Substitutions in a nanobody against a bacterial RidA family protein

This site asks a binder to handle charge and nonpolar surface together. On a bacterial RidA family protein, helices and their adjoining loops place acids and lysines beside a histidine, tyrosines and aliphatic side chains. Covering them displaces water, a cost that packing and polar bonds must repay. Every structure and outcome here is a computed view of the interface, with no laboratory measurement behind it.

Target sequence: MFKPISTNQAPAAIGPYSQAVDLGNMLFISGQIPLDPNTMEFVSEDIEAQTHQVMKNVGAILKEAGLDYQHLAKASIFLDSMDDFSKVNDIYASYLSEPYPARAAVEVSRLPKGAKVEIEAIAVKN

Starting nanobody: QVQLVESGGGLVQPGRSLRLSCAASGYTLSSSILAWYRQAPGKQRELVASIVNNGIIFYADSVKGRFTISRDNGKNTVYLQMNSLKPEDTAVYYCNVPVEDYWGQGTQVTVSS

The two are predicted to dock like this:
């Protein structure tokens, strides 16, 4: 049994998904793209600005669940171009501290709405 | 109680410079991501510059080469040096600590003849 998490500080769920679901000990966070939660438009064409916004969206969802970035156990990073990896990685890492979550990073053919980065995540409560 | 206070805004002519300051109290800036955002009337708030943990700096393309972000850990203050100002830089400028999501109240910058 799971509890849906919803906050207006992250982009609204506009389809058959929740921003996150809480399983008790674990939180599954839907992939976040760099939408401004107020306008539902991309914050910028710049990959660094997009990555900051993706991480802020993840953080807002964590906060609604009573968690923070230190509870992240797994992150999956989806890129429209692997050429952006080092920039994304530098910003992503700056939101975190050791121990870091498990991670995958992959290039995909396209992301929703033409995003350059999407991050989905799993948090655990310790 | 955490407080971020921006100062240094004002009215200036195109081509001139301003230096914004953001002083923090109740929070130590020295190891944090620090960011400057701005919001023009009728527009969404946009990231202008950020400085991340190991000193890596990002600038939005619209300000690259003209603006400089820096921090003074001794004064617990982050700065935005804004050179060659354009009317398009007119906005309220906000200091932000992204991880904790702290925001200042903003300082108005108006660039007008």
């Amino acid at each position: 049994m799971f509890k849906p998490i919803s906050t207006n500080q992250a982009p609204a769920a506009i389809g058959p998904y929740s921003q996150a679901v809480d399983l008790g000990n674990m939180l599954f966070i839907s992939g976040q793209i760099p939408l401004d939660p107020n306008t539902m438009e991309f914050v910028s064409e710049d990959i660094e600005a997009q990555t900051h916004q993706v991480m802020k969206n993840v953080g807002a969802i964590l906060k609604e669940a009573g968690l923070d970035y230190q509870h992240l156990a797994k992150a999956s990073i989806f890129l429209d171009s692997m050429d952006d990896f080092s920039k994304v990685n530098d910003i992503y890492a700056s939101y975190l501290s050791e121990p870091y979550p498990a991670r995958a990073a992959v290039e995909v053919s396209r992301l929703p709405k033409g995003a350059k980065v999407e991050i989905e995540a799993i948090a655990v409560k310790n | 109680q955490v407080q971020l206070v921006e100062s240094g805004g004002g009215l200036v002519q195109p081509g001139r410079s301003l230096r914004l300051s953001c002083a923090a109290s109740g929070y130590t800036l020295s190891s944090s991501i620090l960011a400057w955002y701005r919001q023009a009337p009728g527009k969404q708030r946009e990231l202008v510059a950020s400085i991340v943990n190991n000193g890596i700096i990002f600038y939005a393309d619209s300000v690259k080469g003209r603006f400089t972000i820096s921090r003074d850990n001794g004064k617990n203050t982050v700065y935005l040096q804004m050179n060659s100002l354009k009317p398009e830089d007119t906005a309220v400028y906000y200091c932000n600590v992204p991880v904790e999501d702290y925001w200042g109240q903003g300082t108005q910058v108006t660039v007008s003849s």

Both chains are numbered sequentially, without an antibody numbering scheme. All substitutions are in the binder, and each variant is compared with the working design, the best so far.

Relative to the starting design, I33W probably binds far worse. Binder I33, in CDR1, packs against target S94 and Y95. With tryptophan there is no reliable pose, which suggests that the large indole does not fit this space.

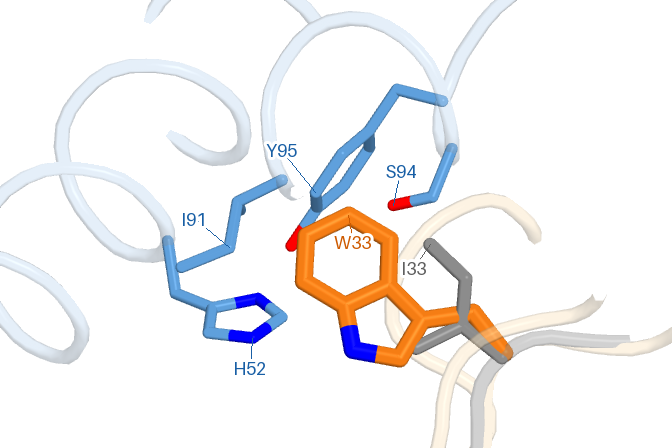
I33W laid onto the earlier pose near target H52, I91, S94 and Y95, with the old side chain gray, the new one orange and target residues blue. Here and below, any dashes link polar atoms that lie close in one sampled model; the text counts only contacts that most of the models share.

For I33P with V99T, the bottom line is improved predicted binding. Binder P33 keeps target S94 but leaves Y95, while T99 in CDR3 keeps target Y95 but leaves Y69. Framework Y37 goes from packing against target K56 to hydrogen bonding with it, and binder P98 replaces L47 against target H52. Proline may stiffen CDR1 and threonine may suit a partly exposed spot, but their effects cannot be separated. Both enter the working design.

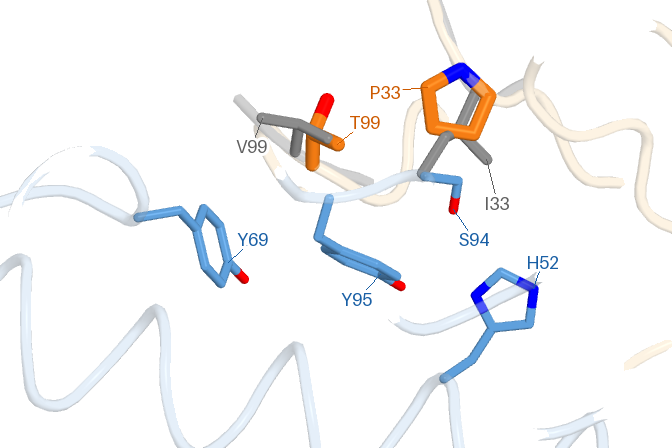
I33P and V99T with target H52, Y69, S94 and Y95.

The variant carrying N96F and D101T is classed as strongly affinity-reducing in the prediction. Both CDR3 residues engage target K56, N96 through a hydrogen bond and D101 through a salt bridge and packing. The variant has no dependable pose, plausibly because the lysine loses two polar partners at once.

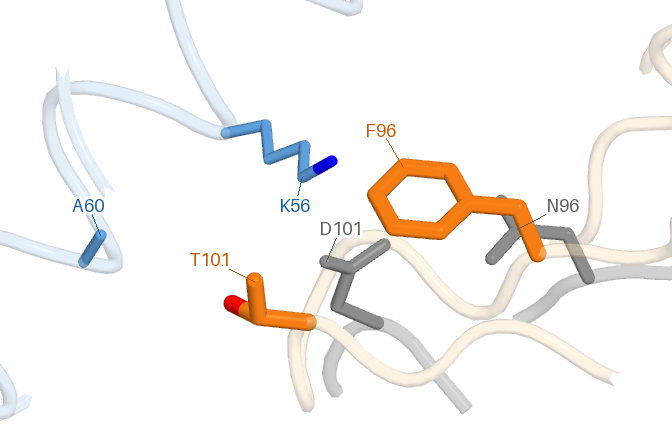
N96F and D101T with target K56 and A60.

F58V, applied to the working design, yields a much looser predicted binder. The CDR2 phenylalanine lies across target E48, K87, D90 and I91. Valine gives no credible complex, and is probably too short to cover the surface that the ring spans.

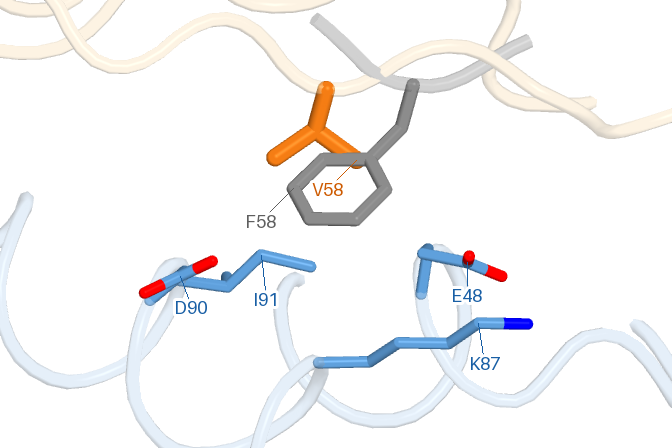
F58V with target E48, K87, D90 and I91.

Benchmarked against the working design, I56K with P98G ranks higher for predicted binding. In CDR2, binder I56 only packs against target D90, whereas lysine keeps that contact and adds a salt bridge. In CDR3, P98 rests on target H52 and Y95, while glycine just grazes target K56, Y69 and Y95. Binder P33 also reaches target Y95, and N53 hydrogen bonds to the target S94 backbone. The new charge pair is an attractive explanation, though glycine's flexibility may contribute. Both substitutions are kept.

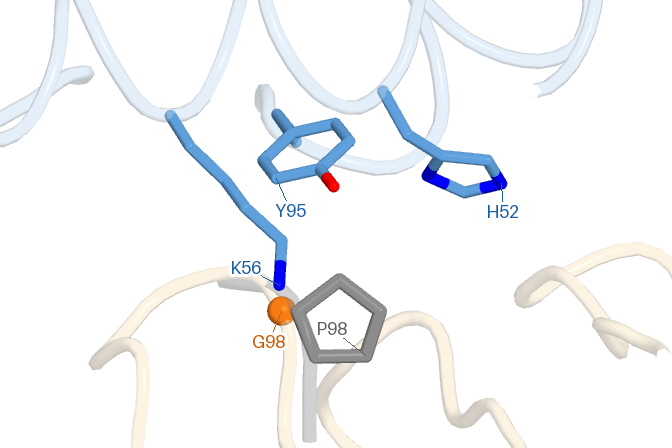
P98G with target H52, K56 and Y95.

Compared with this working design, P33I with T99V probably binds far worse. These are the starting residues, yet the pose now shifts. Binder residue 33 moves from target S94 and Y95 to Y69 and Y95, and residue 99 leaves target Y95 for G59 and A60. Hydrogen bonds from binder Q44 to target T39 and from binder S50 to target H52 disappear. What a residue touches evidently depends on the rest of the design.

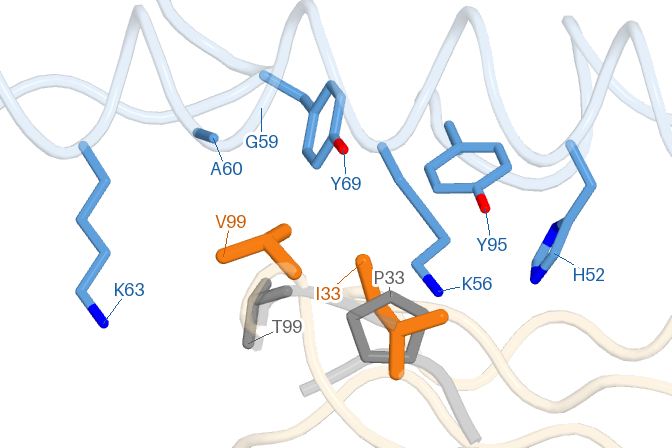
P33I and T99V, with the old binder laid onto the new pose, near target H52, K56, G59, A60, Y69 and Y95.

The bottom line on G98R is much poorer predicted binding. Glycine sits just at the edge of contact with target K56, Y69 and Y95, and arginine leaves no trustworthy pose. A long cation may both crowd this gap and repel the target lysine.

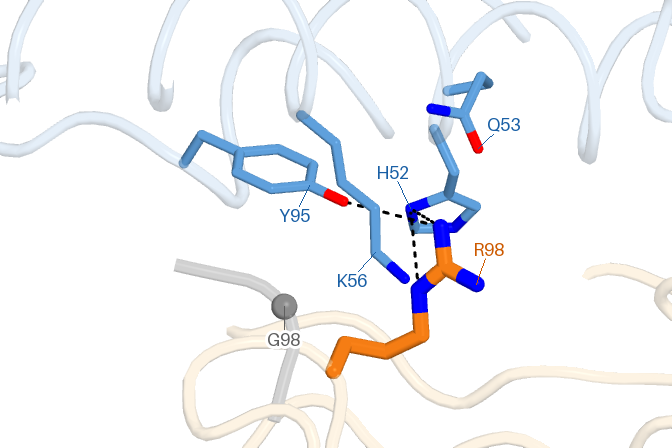
G98R with target H52, Q53, K56 and Y95.

V52L falls in the affinity-enhancing class, as modelled. In CDR2, valine touches only target S94, while leucine reaches target D90 and I91 as well. The extra carbon probably lets it cover more of the helix face, including the nonpolar isoleucine. L52 joins the working design.

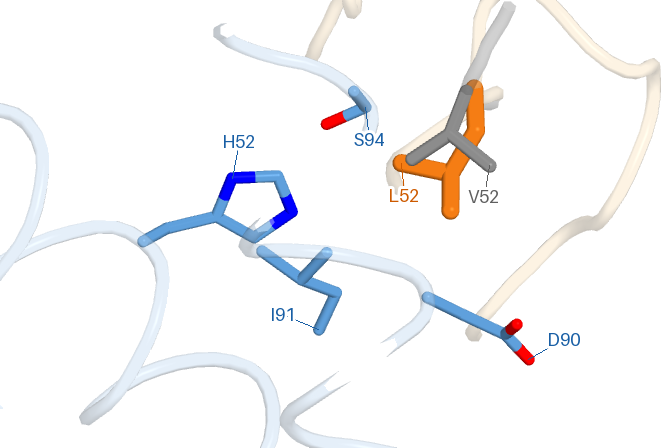
V52L with target H52, D90, I91 and S94.

Applying P33L and G98W yields a far looser predicted binder. Binder P33 lies against target S94 and Y95, and G98 skims the surface nearby. With both enlarged, no convincing pose emerges. Crowding is a likely cause, though either substitution could be responsible.

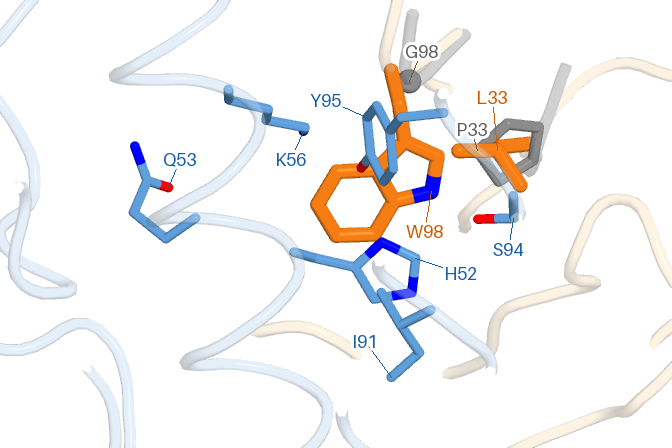
P33L and G98W laid onto the earlier pose near target H52, Q53, K56, I91, S94 and Y95.

Set against the working design, N96Y with T99R ranks lower for predicted binding. Binder R99 adds target S94 to its contact with Y95. Binder Y96 packs against target K56 where asparagine made a hydrogen bond, and binder Y37 loses its own bond to that lysine. The added packing apparently fails to repay the lost polar bonds.

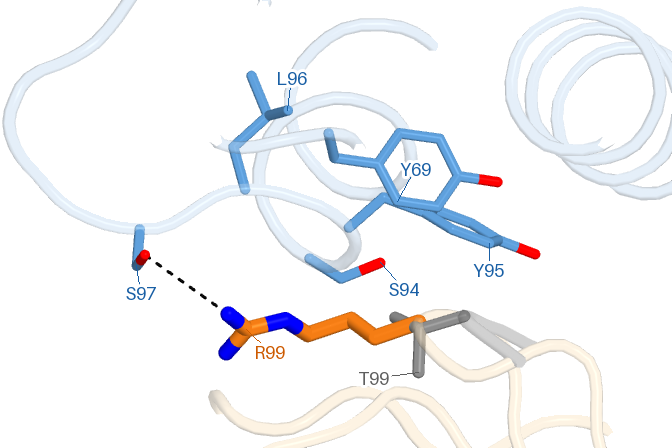
T99R with target Y69, S94, Y95, L96 and S97.

Relative to the working design, P33T with S50I probably binds much worse. Binder S50, in CDR2, both touches and hydrogen bonds to target H52, while P33 covers target S94 and Y95. The variant cannot be placed with confidence. Isoleucine lacks the hydroxyl and threonine lacks proline's backbone constraint, so either loss may matter.

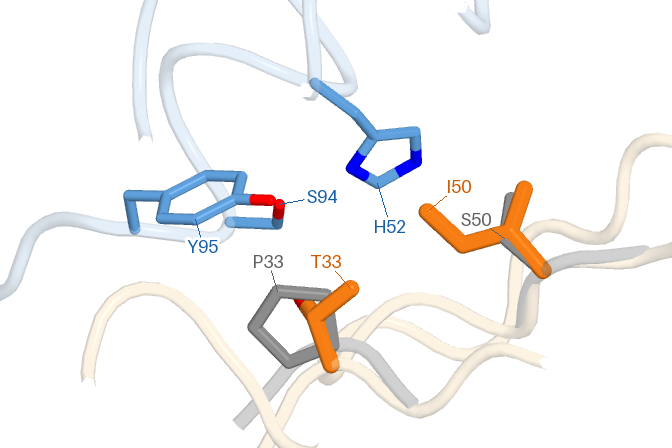
P33T and S50I laid onto the earlier pose near target H52, S94 and Y95.

For G98F with D101W, the result is much poorer predicted binding. Two aromatic rings replace a glycine that hardly meets the target and the aspartate that pairs with target K56. No reliable pose remains, consistent with crowding, loss of the salt bridge, or both.

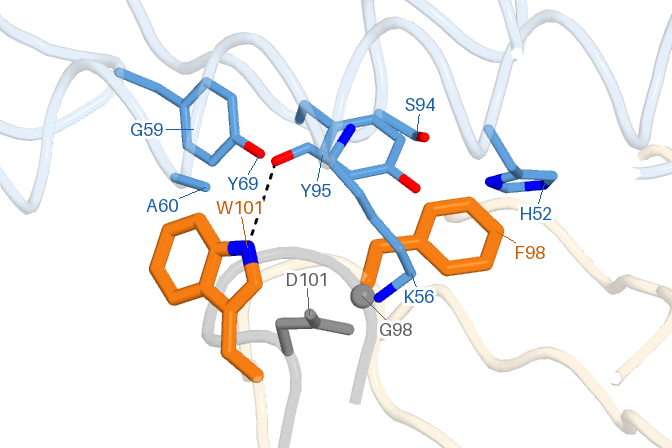
G98F and D101W with target H52, K56, G59, A60, Y69, S94 and Y95.

The prediction classes P33V with S50M as strongly affinity-reducing. Binder V33 retains proline's contacts with target S94 and Y95. M50 packs against target H52 and I91 but gives up serine's hydrogen bond to the histidine, which binder Y37 now bonds instead. The lost serine bond may count, but these modest changes in contact do not fully explain so large a drop.

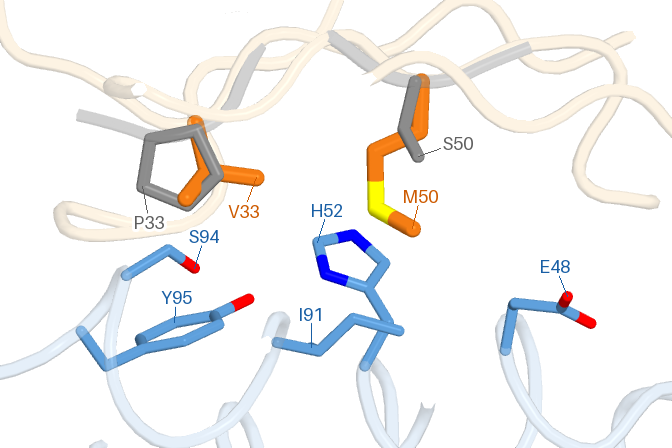
P33V and S50M with target E48, H52, I91, S94 and Y95.

F58E, applied to this binder, is expected to loosen binding greatly. In this working design the ring packs against target D46 and E48, and glutamate gives no dependable pose. Repulsion from those acids is plausible, but neutral valine also fares badly here, so loss of the broad ring may be the common cause.

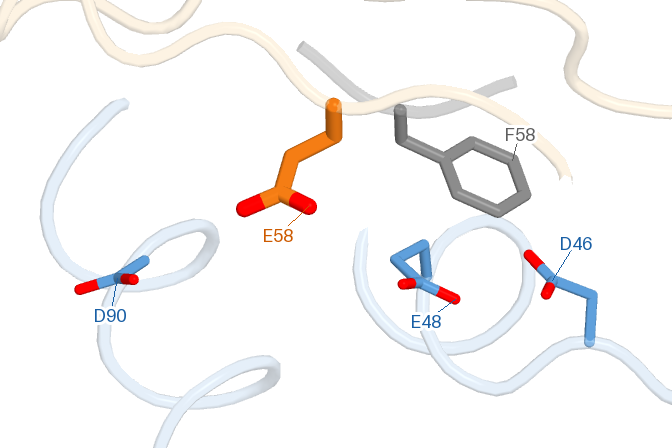
F58E with target D46, E48 and D90.

Benchmarked against the working design, N53K ranks higher for predicted binding. In CDR2, asparagine packs against target S94 and hydrogen bonds to its backbone. Lysine keeps the packing, bonds to S94 through its own backbone, and adds a hydrogen bond to the backbone of target L96. Binder F58 also picks up target K87. Lysine's length probably helps it reach the loop beyond the helix, and K53 is carried forward.

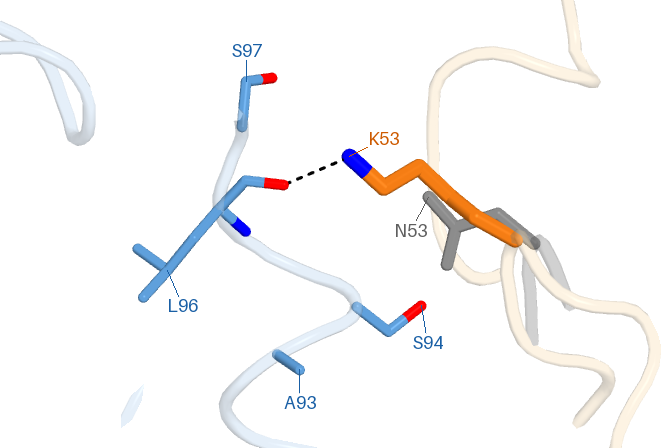
N53K with target A93, S94, L96 and S97.

The bottom line on N96K with G98S is far poorer predicted binding. Binder N96 hydrogen bonds to target K56, which G98 only brushes. The variant has no credible pose. Placing one lysine beside another is a likely penalty, although serine's share remains unknown.

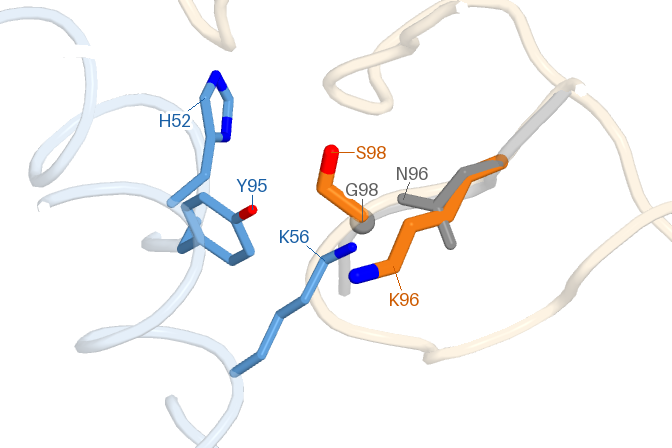
N96K and G98S laid onto the earlier pose near target H52, K56 and Y95.

S50I with N96S is classed as strongly affinity-reducing by the computation. Binder I50 still packs against target H52 but loses the hydrogen bond, and S96 scarcely reaches target K56. Binder Y37 and L47 gain contacts with the histidine, while Q44 loses its bond to the target F42 backbone, F58 leaves target K87, and D101 stops packing against target K56. Removing two well-placed hydrogen bonds appears to unsettle the wider interface.

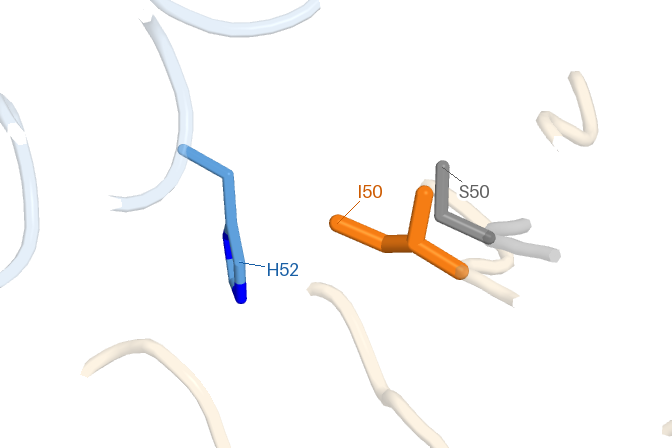
S50I with target H52.

The best design overall is the N53K variant, which carries I33P, V52L, N53K, I56K, P98G and V99T. Its interface is modelled with confidence, and it is predicted to bind far better than the start.

Final nanobody: QVQLVESGGGLVQPGRSLRLSCAASGYTLSSSPLAWYRQAPGKQRELVASILKNGKIFYADSVKGRFTISRDNGKNTVYLQMNSLKPEDTAVYYCNVGTEDYWGQGTQVTVSS

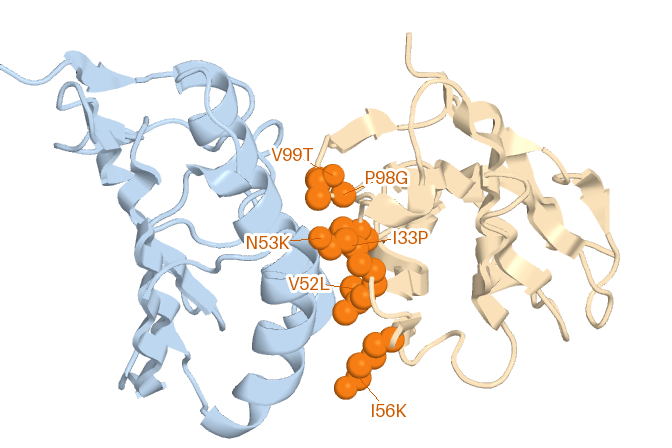
The whole final complex, with the target pale blue, the binder pale orange and side chains that differ from the start as orange spheres.

The predictions favor polar partners for target K56 and H52. Binder Y37 and N96 hydrogen bond to the lysine, D101 supplies a countercharge, and the small hydroxyl side chain of S50 serves the histidine. Every variant replacing S50, N96 or D101 ranks lower, though each carries a second substitution. Framework Q44 and L47 extend the interface over target F42, V43, E48 and A49.

Along the target helix from K87 to Y95, the predictions favor packing bordered by polar bonds: an aromatic ring at binder 58, leucine at 52 against target I91, and lysine at 53 reaching the target L96 backbone. Near target Y95 they favor compact P33, G98 and T99, and opposite target D90 a lysine at binder 56, although these four are supported only as parts of pairs. They disfavor tryptophan at binder 33, large side chains at 98, valine or glutamate at 58, and trading the hydrogen bonds to target H52 and K56 for nonpolar bulk.